The target was a BrnT family toxin from Archaea, possibly a single domain of it.

Target sequence: MPDWKNIKLLYGDNTLDHIARHRVSLSEVHNVFDGFFIPYRINVNGALRYFVLGESYGRVLVVILEPSGTNEMLLITAFDAPDSKKKLYRGKLKSE

Starting nanobody, numbered sequentially along the chain: EVQLVESGGGLVQAGGSLRLSCVASGITSGLKFAAWYRQPPGNERDWVATILDDSTSYADSVKGRFTVSRDNAKNTLYLQMNSLEPEDTATYYCWDIAEQIWGQGTLVTVSS

The predicted pose of the binder on its target:
Amino acid sequence: MPDWKNIKLLYGDNTLDHIARHRVSLSEVHNVFDGFFIPYRINVNGALRYFVLGESYGRVLVVILEPSGTNEMLLITAFDAPDSKKKLYRGKLKSE
Amino acid sequence: EVQLVESGGGLVQAGGSLRLSCVASGITSGLKFAAWYRQPPGNERDWVATILDDSTSYADSVKGRFTVSRDNAKNTLYLQMNSLEPEDTATYYCWDIAEQIWGQGTLVTVSS
Repeated sequence: MPDWKNIKLLYGDNTLDHIARHRVSLSEVHNVFDGFFIPYRINVNGALRYFVLGESYGRVLVVILEPSGTNEMLLITAFDAPDSKKKLYRGKLKSE
Repeated sequence: EVQLVESGGGLVQAGGSLRLSCVASGITSGLKFAAWYRQPPGNERDWVATILDDSTSYADSVKGRFTVSRDNAKNTLYLQMNSLEPEDTATYYCWDIAEQIWGQGTLVTVSS
């Protein structure tokens, strides 16, 4: 299990350009990890990834991460959560 | 509710081609972040290909033979399979990454 309180995000310029096409900034990605978020394990590109559901000031986002070293996470992409996941996130947030 | 329906599977001779389709039904953001998996008979589900918006990637076993593409207007994901081999025999599944849902699968059988 990752120590989610102490993760270090790694990213390249191509990744930042990619998330910008989804209107997502790096600061919004950081905001996800500063608040309440829900990590799920998934398999993408034949490797272990994390699907992280969180928010930046009410904007519910999905962040896809690949583990890389000790508590290091490579940022793969980020995008607006679909309506079903917004409902899930907001329901869980109210229960916190 | 969002559902995924795969189609286009069937029996094909080795060396042949087949195109699979995955259509998302219901209210959805589309198949912008999606993947194809396959499960050979009696085996585990294996990753085949992924599309992350405009970026695609493939398992080594299918590179150069399979191509994933998306038709945004039809909310449809495609898997073009060329130069098919008997080891490609499997049930093929579409997976929407954002919705975290699977389709029911479509069977591909490649005969010698």

All structures and binding changes described here were computational predictions, not laboratory measurements.

The first step, K32Y/L52E/S57T, was predicted to impair binding relative to the starting design. Tyr32 in CDR1 reached the target's His22, and Glu52 in CDR2 formed a salt bridge with the target's Arg49. However, Thr57 lacked the hydrogen bond that Ser57 had made to the target's Asn45, and the binder's Trp47, Trp95 and Glu99 each gave up some contact. These losses may have outweighed the gains, and the starting design remained the current lead.

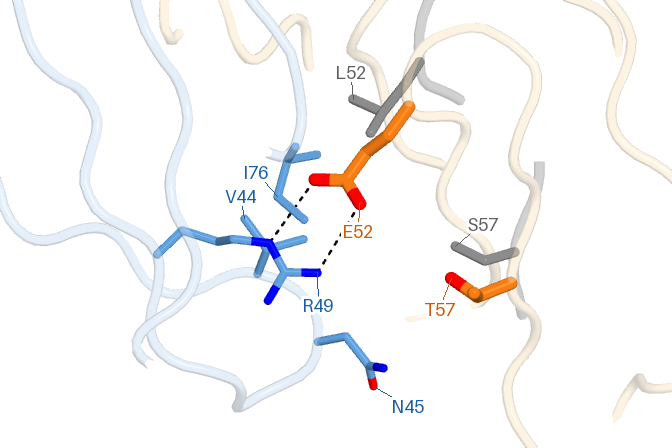
L52E/S57T near the target's Val44, Asn45, Arg49 and Ile76, with old side chains in gray, new ones in orange and target residues in blue. In every panel, a dashed line is a polar contact in that particular model; the description keeps to bonds found in a majority of the models.

T50N/S57G/I97T was strongly disfavored by the calculation, which could no longer place the binder reliably. In the current lead, Thr50 and Ser57 of CDR2 both hydrogen-bonded to the target's Asn45, while Ile97 of CDR3 rested against the target's Val44. Glycine has no hydroxyl to offer, and threonine brings a polar group to a hydrophobic contact, so two neighboring attachments may have suffered together.

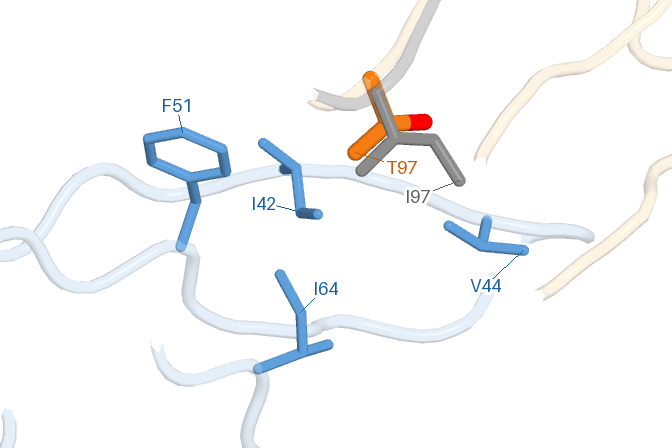
I97T beside the target's Ile42, Val44, Phe51 and Ile64.

W95Y/E99F, both in CDR3, was predicted to impair binding severely and gave no dependable model of the complex. Trp95 had covered the target's Ile42 and Val44. Glu99 had lain against the target's Pro82, hydrogen-bonding to Ser84 and, through the backbone, to Lys85. A phenyl ring cannot replace a carboxylate's hydrogen bonding, which offered one explanation, although the two mutations were not separated.

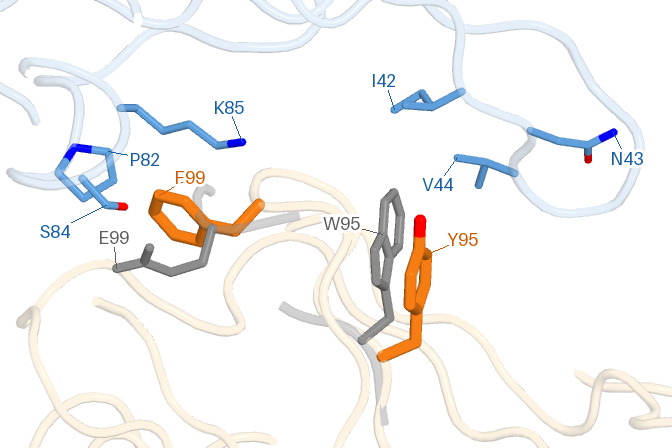
W95Y/E99F with the target's Ile42, Asn43, Val44, Pro82, Ser84 and Lys85.

The calculation disfavored T50S/I97M. Ser50 preserved the hydrogen bond to the target's Asn45, and the longer Met97 reached beyond Val44 to the target's Phe51 and Ile64. The contacts therefore did not explain the decline. Both mutations replaced a beta-branched residue with a more flexible one, which may have carried a cost.

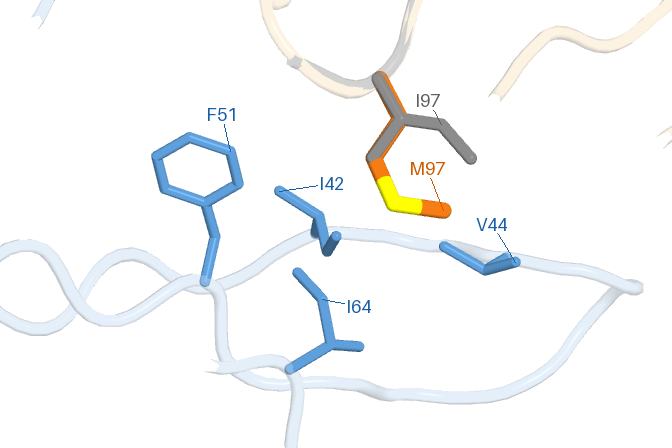
I97M among the target's Ile42, Val44, Phe51 and Ile64.

L52V/D53E, in CDR2, was predicted to impair binding. Leu52 had only grazed the target's His18 and Ile76, whereas Val52 sat against His18. Glu53 kept the contact that Asp53 had with the target's His22, added a hydrogen bond to it and also touched His18. Closer engagement of this helical pair of histidines was not enough, and the contacts showed no clear reason why.

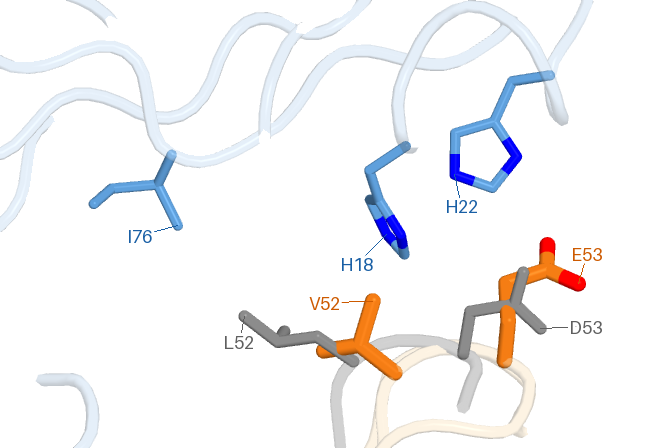
L52V/D53E near the target's His18, His22 and Ile76.

D53S/S57Q left predicted binding essentially unchanged and was not carried forward. The small Ser53 nearly lost touch with the target's His22, while the amide of Gln57 took over the hydrogen bond to the target's Asn45. Unless the effects canceled, this suggested that close contact between position 53 and His22 mattered little, and that position 57 could accept a longer neutral partner for Asn45.

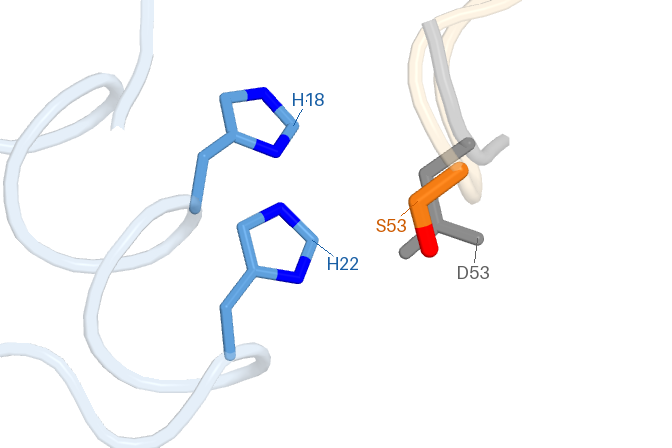
D53S facing the target's His18 and His22.

With F33Y/Q100R, binding was predicted to be greatly impaired, and the binder's placement became uncertain. Phe33 in CDR1 had lain against the target's His22 and Phe79, and Gln100 in CDR3 against the target's Phe51 and Lys85. Arginine would put a positive charge beside that lysine, a plausible source of repulsion, but this step could not distinguish that from the effect of a new hydroxyl at position 33.

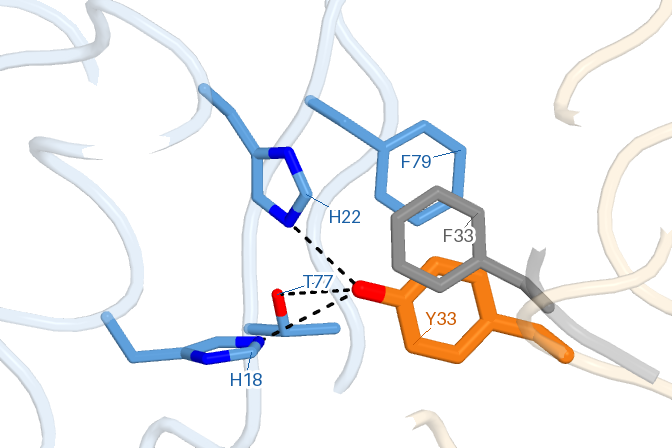
F33Y near the target's His18, His22, Thr77 and Phe79.

F33R/T50S was heavily disfavored, yielding no trustworthy binding geometry. Ser50 had been able to hydrogen-bond to the target's Asn45 in an earlier variant, so suspicion fell more on Arg33. It replaced an aromatic ring against the target's His22 and Phe79 with a flexible, charged chain, probably a poor match for that surface.

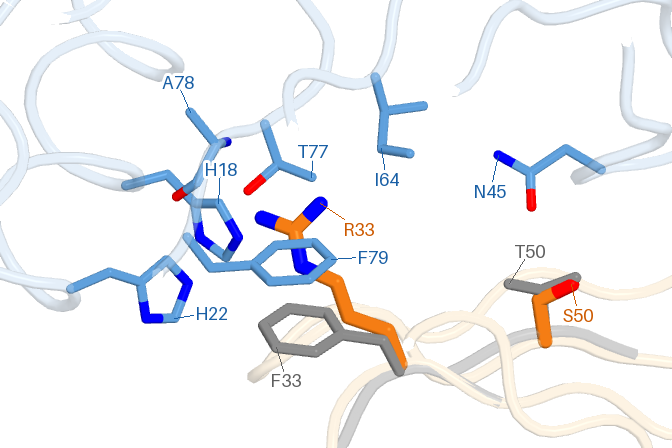
F33R/T50S laid onto the earlier design's pose, with the target's His18, His22, Asn45, Thr77 and Phe79.

The calculation also strongly disfavored F33I/L52I/A98N and did not settle on an arrangement for the complex. Ile33 was hydrophobic but lacked the flat ring that had met the target's His22 and Phe79. Asn98 put a polar amide where the methyl group of Ala98 had touched the target's Phe79 and Pro82. Either could have disturbed the packing around Phe79, whereas L52I altered a residue with only marginal contact.

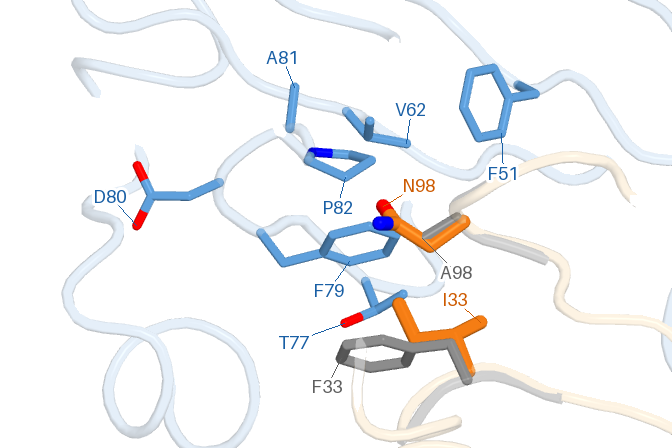
F33I/A98N laid onto the earlier design's pose, with the target's Phe51, Thr77, Phe79 and Pro82.

A98P/Q100L was predicted to improve binding and became the current lead. Both CDR3 residues kept their partners on the target: Phe79 and Pro82 for Pro98, and Phe51 and Lys85 for Leu100. The binder's Ile97 now also reached Phe51. Proline may have stiffened the loop while offering a nonpolar ring, and leucine plausibly suited an aromatic face and the aliphatic stem of a lysine better than glutamine had. Their individual shares were unknown.

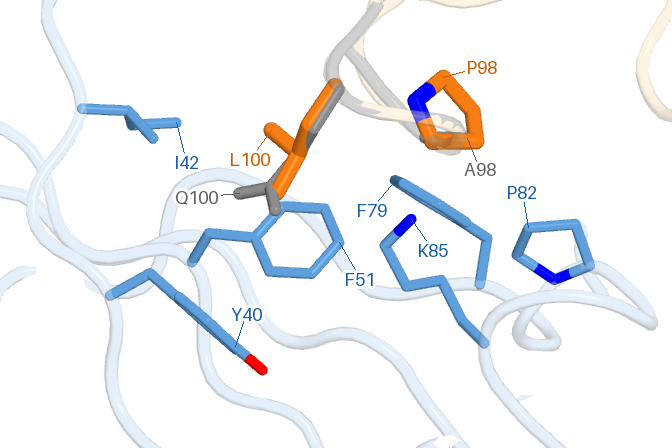
A98P/Q100L against the target's Tyr40, Ile42, Phe51, Phe79, Pro82 and Lys85.

On this new background, T50S/S57D was disfavored. Ser50 again held the hydrogen bond to the target's Asn45, but Asp57 lost its own and only brushed that residue. Elsewhere, the binder's Trp95 gained contact with the target's Asn43, and its Asp53 left the target's His22. As with Thr57 earlier, a lost bond to Asn45 accompanied the decline, though a cost from T50S could not be excluded.

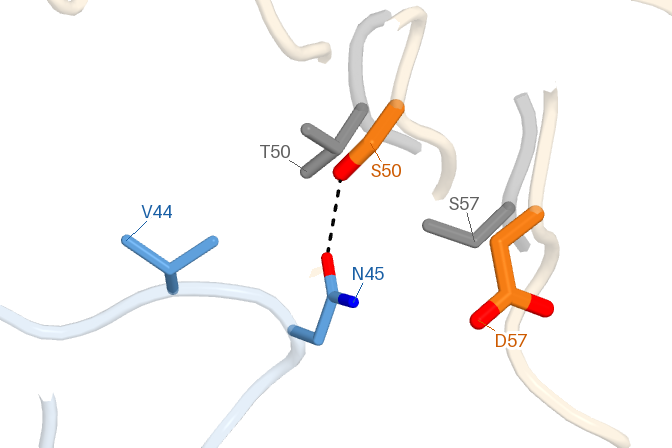
T50S/S57D beside the target's Val44 and Asn45.

F33Y/L52E/I97V was favored by the calculation and took over as the current lead. Tyr33 kept the target's Phe79, exchanged His22 for Val44 and Ile64, and hydrogen-bonded to Arg49. Glu52, replacing a loosely engaged leucine, hydrogen-bonded to the target's His18 and Thr77. The shorter Val97 retained the target's Phe51 but released Val44, perhaps making room for the tyrosine. The binder's Thr50 also met the target's Val44 and Leu100 reached Tyr40, while Asp53 lost its packing with His22. F33Y and L52E had each appeared in a disfavored combination, so their value seemed to depend on the accompanying residues.

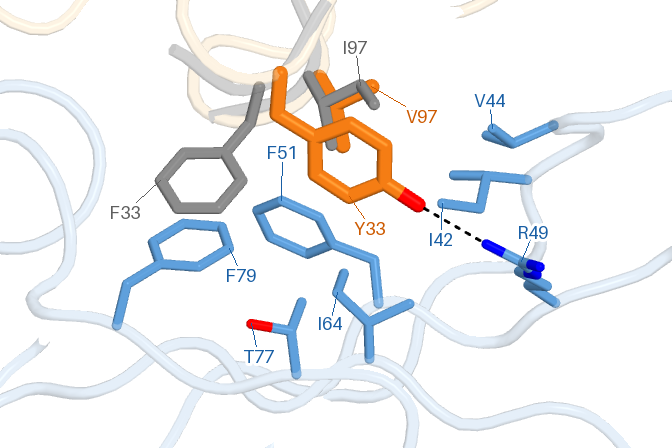
F33Y/I97V among the target's Val44, Arg49, Phe51, Ile64, Thr77 and Phe79.

S55N/W95F was predicted to improve binding further, and both mutations were carried into the current lead. Position 55 in CDR2 had no lasting contact with the target before or after. Phe95 gave up the tryptophan's contacts with the target's Ile42 and Val44, and the binder's Thr50 also lost Val44. The contacts did not account for the gain, but they indicated that a tryptophan at position 95 was dispensable in this background.

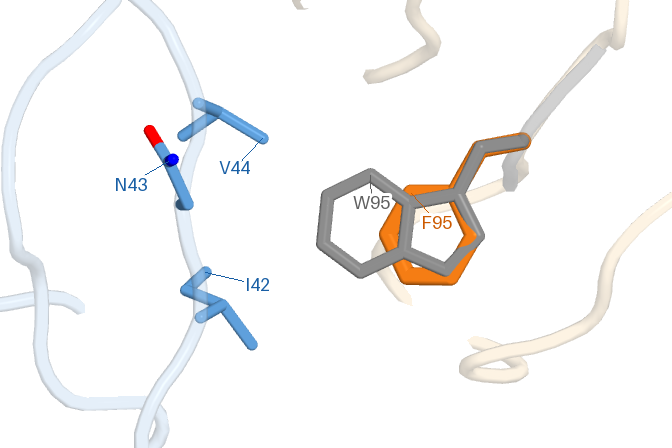
W95F near the target's Ile42, Asn43 and Val44.

Y33S/P98T was predicted to impair binding sharply, leaving the docked position in doubt. Serine removed the ring that had joined the target's Val44, Ile64 and Phe79, and was probably too short to reach Arg49. Threonine replaced the rigid, nonpolar proline against the target's Phe79 and Pro82. As in the earlier step that changed both positions, the binder's cover over Phe79 was likely compromised from two sides.

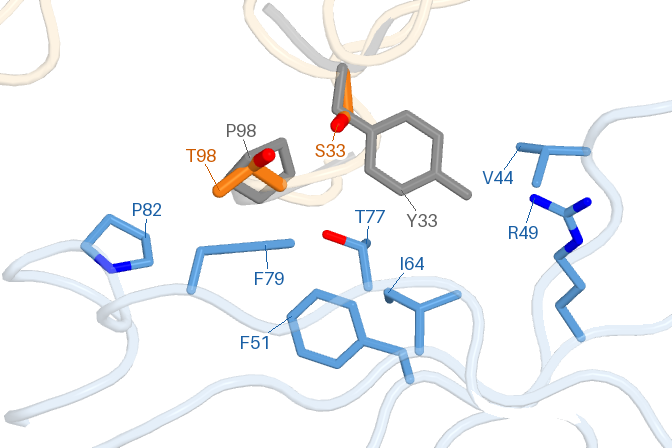
Y33S/P98T laid onto the earlier design's pose, with the target's Val44, Arg49, Ile64, Phe79 and Pro82.

S57E/E99R was strongly disfavored, and no reliable complex emerged. Glu57 put a carboxylate where serine had hydrogen-bonded to the target's Asn45, a site where aspartate had already failed to keep that bond. Arg99 reversed the charge of a residue that engaged the target's Pro82, Ser84 and Lys85. Repulsion from the lysine and loss of the Ser84 hydrogen bond were both plausible contributors.

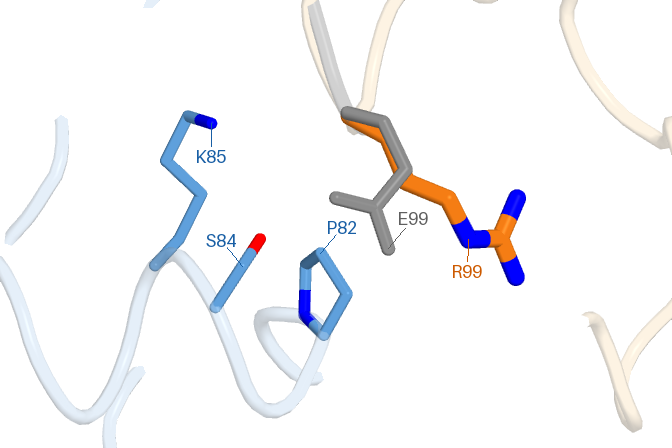
E99R laid onto the earlier design's pose, with the target's Pro82, Ser84 and Lys85.

For N55E/L100Q, the calculation predicted a large impairment and could not position the binder with confidence. Restoring glutamine put a polar group where Leu100 had met the target's Tyr40, Phe51 and Lys85. Yet the starting design had docked with Gln100, so this alone was an incomplete explanation. Glu55 may also have contributed, by adding negative charge to a loop that already carried Glu52, Asp53 and Asp54.

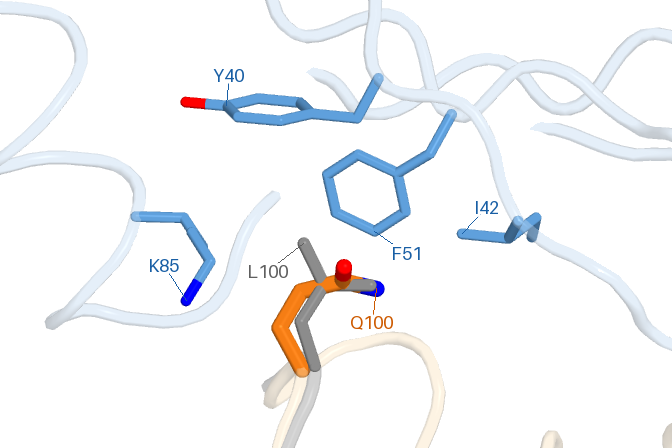
L100Q laid onto the earlier design's pose, with the target's Tyr40, Ile42, Phe51 and Lys85.

N55E/V97I/L100F was strongly disfavored as well. Glu55 made only glancing contact with the target's His18. Phe100 kept the target's Tyr40 and Phe51 and added Ile42, but lost Lys85, while Ile97 merely skimmed Phe51 and Ile64. The binder's Tyr33 lost both its hydrogen bond to the target's Arg49 and its contact with Ile64, and Asp53 parted from His18. The larger CDR3 side chains may have crowded the tyrosine, although N55E, shared with the previous step, remained a suspect.

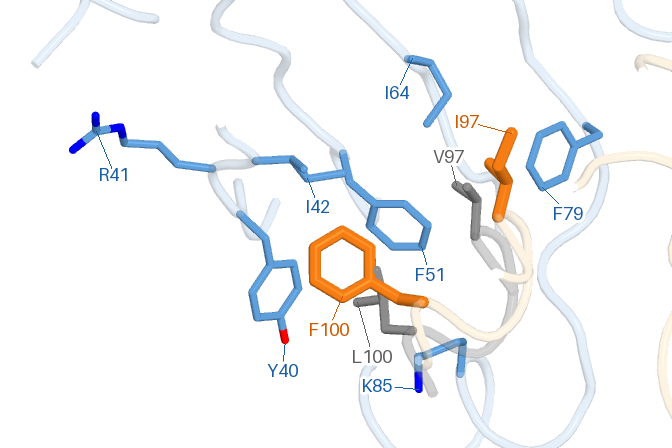
V97I/L100F among the target's Tyr40, Ile42, Phe51, Ile64, Phe79 and Lys85.

The best design overall was the lead reached with S55N/W95F, carrying F33Y/L52E/S55N/W95F/I97V/A98P/Q100L. It was predicted to bind far better than the starting nanobody, with a confidently modeled interface.

Final sequence: EVQLVESGGGLVQAGGSLRLSCVASGITSGLKYAAWYRQPPGNERDWVATIEDDNTSYADSVKGRFTVSRDNAKNTLYLQMNSLEPEDTATYYCFDVPELIWGQGTLVTVSS

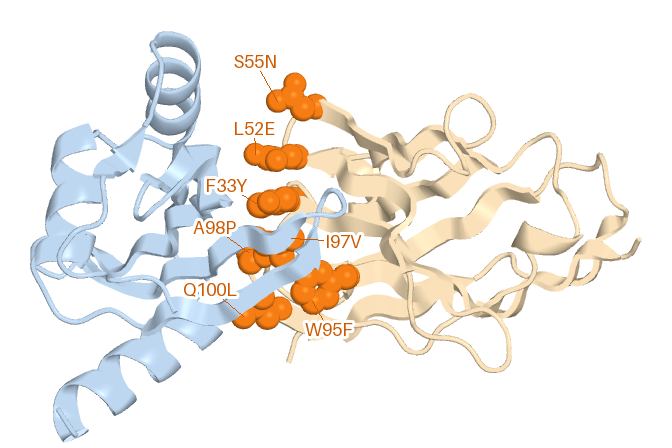
The whole final complex, with the target in pale blue, the binder in pale orange and side chains that differ from the start as orange spheres.

The predictions favored a binder that covered the target's hydrophobic strand surface with well-fitted side chains and made polar contacts around it. At binder position 33 they favored an aromatic ring, finally a tyrosine that met Val44, Ile64 and Phe79 and hydrogen-bonded to Arg49. In CDR3 they favored a compact Val97 against the target's Phe51, Pro98 against Phe79 and Pro82, and Leu100 against Tyr40, Phe51 and Lys85. Glu99 supplied hydrogen bonds to the target's Ser84 and Lys85, and both variants that replaced it fared much worse.

Around the target's Asn45 loop, the predictions favored a neutral hydrogen-bonding residue at binder position 57, with serine retained and glutamine apparently tolerated. In the framework, Trp47 lay over the target's Val44, Asn45 and Gly46, and Tyr37 bonded to the backbone of Asn43. Neither was mutated. The binder's Asp53 engaged His18 and His22 but had seemed replaceable earlier, and Glu52, Asn55 and Phe95 had no steady contacts in the final model.

The disfavored combinations argued against nonaromatic residues at binder position 33, polar ones at 98, acidic ones at 55 or 57, positive charge near the target's Lys85, and extra bulk at 97 and 100. Every step changed several residues, so these preferences were inferred from combinations, and a larger set of contacts did not by itself mean better predicted binding.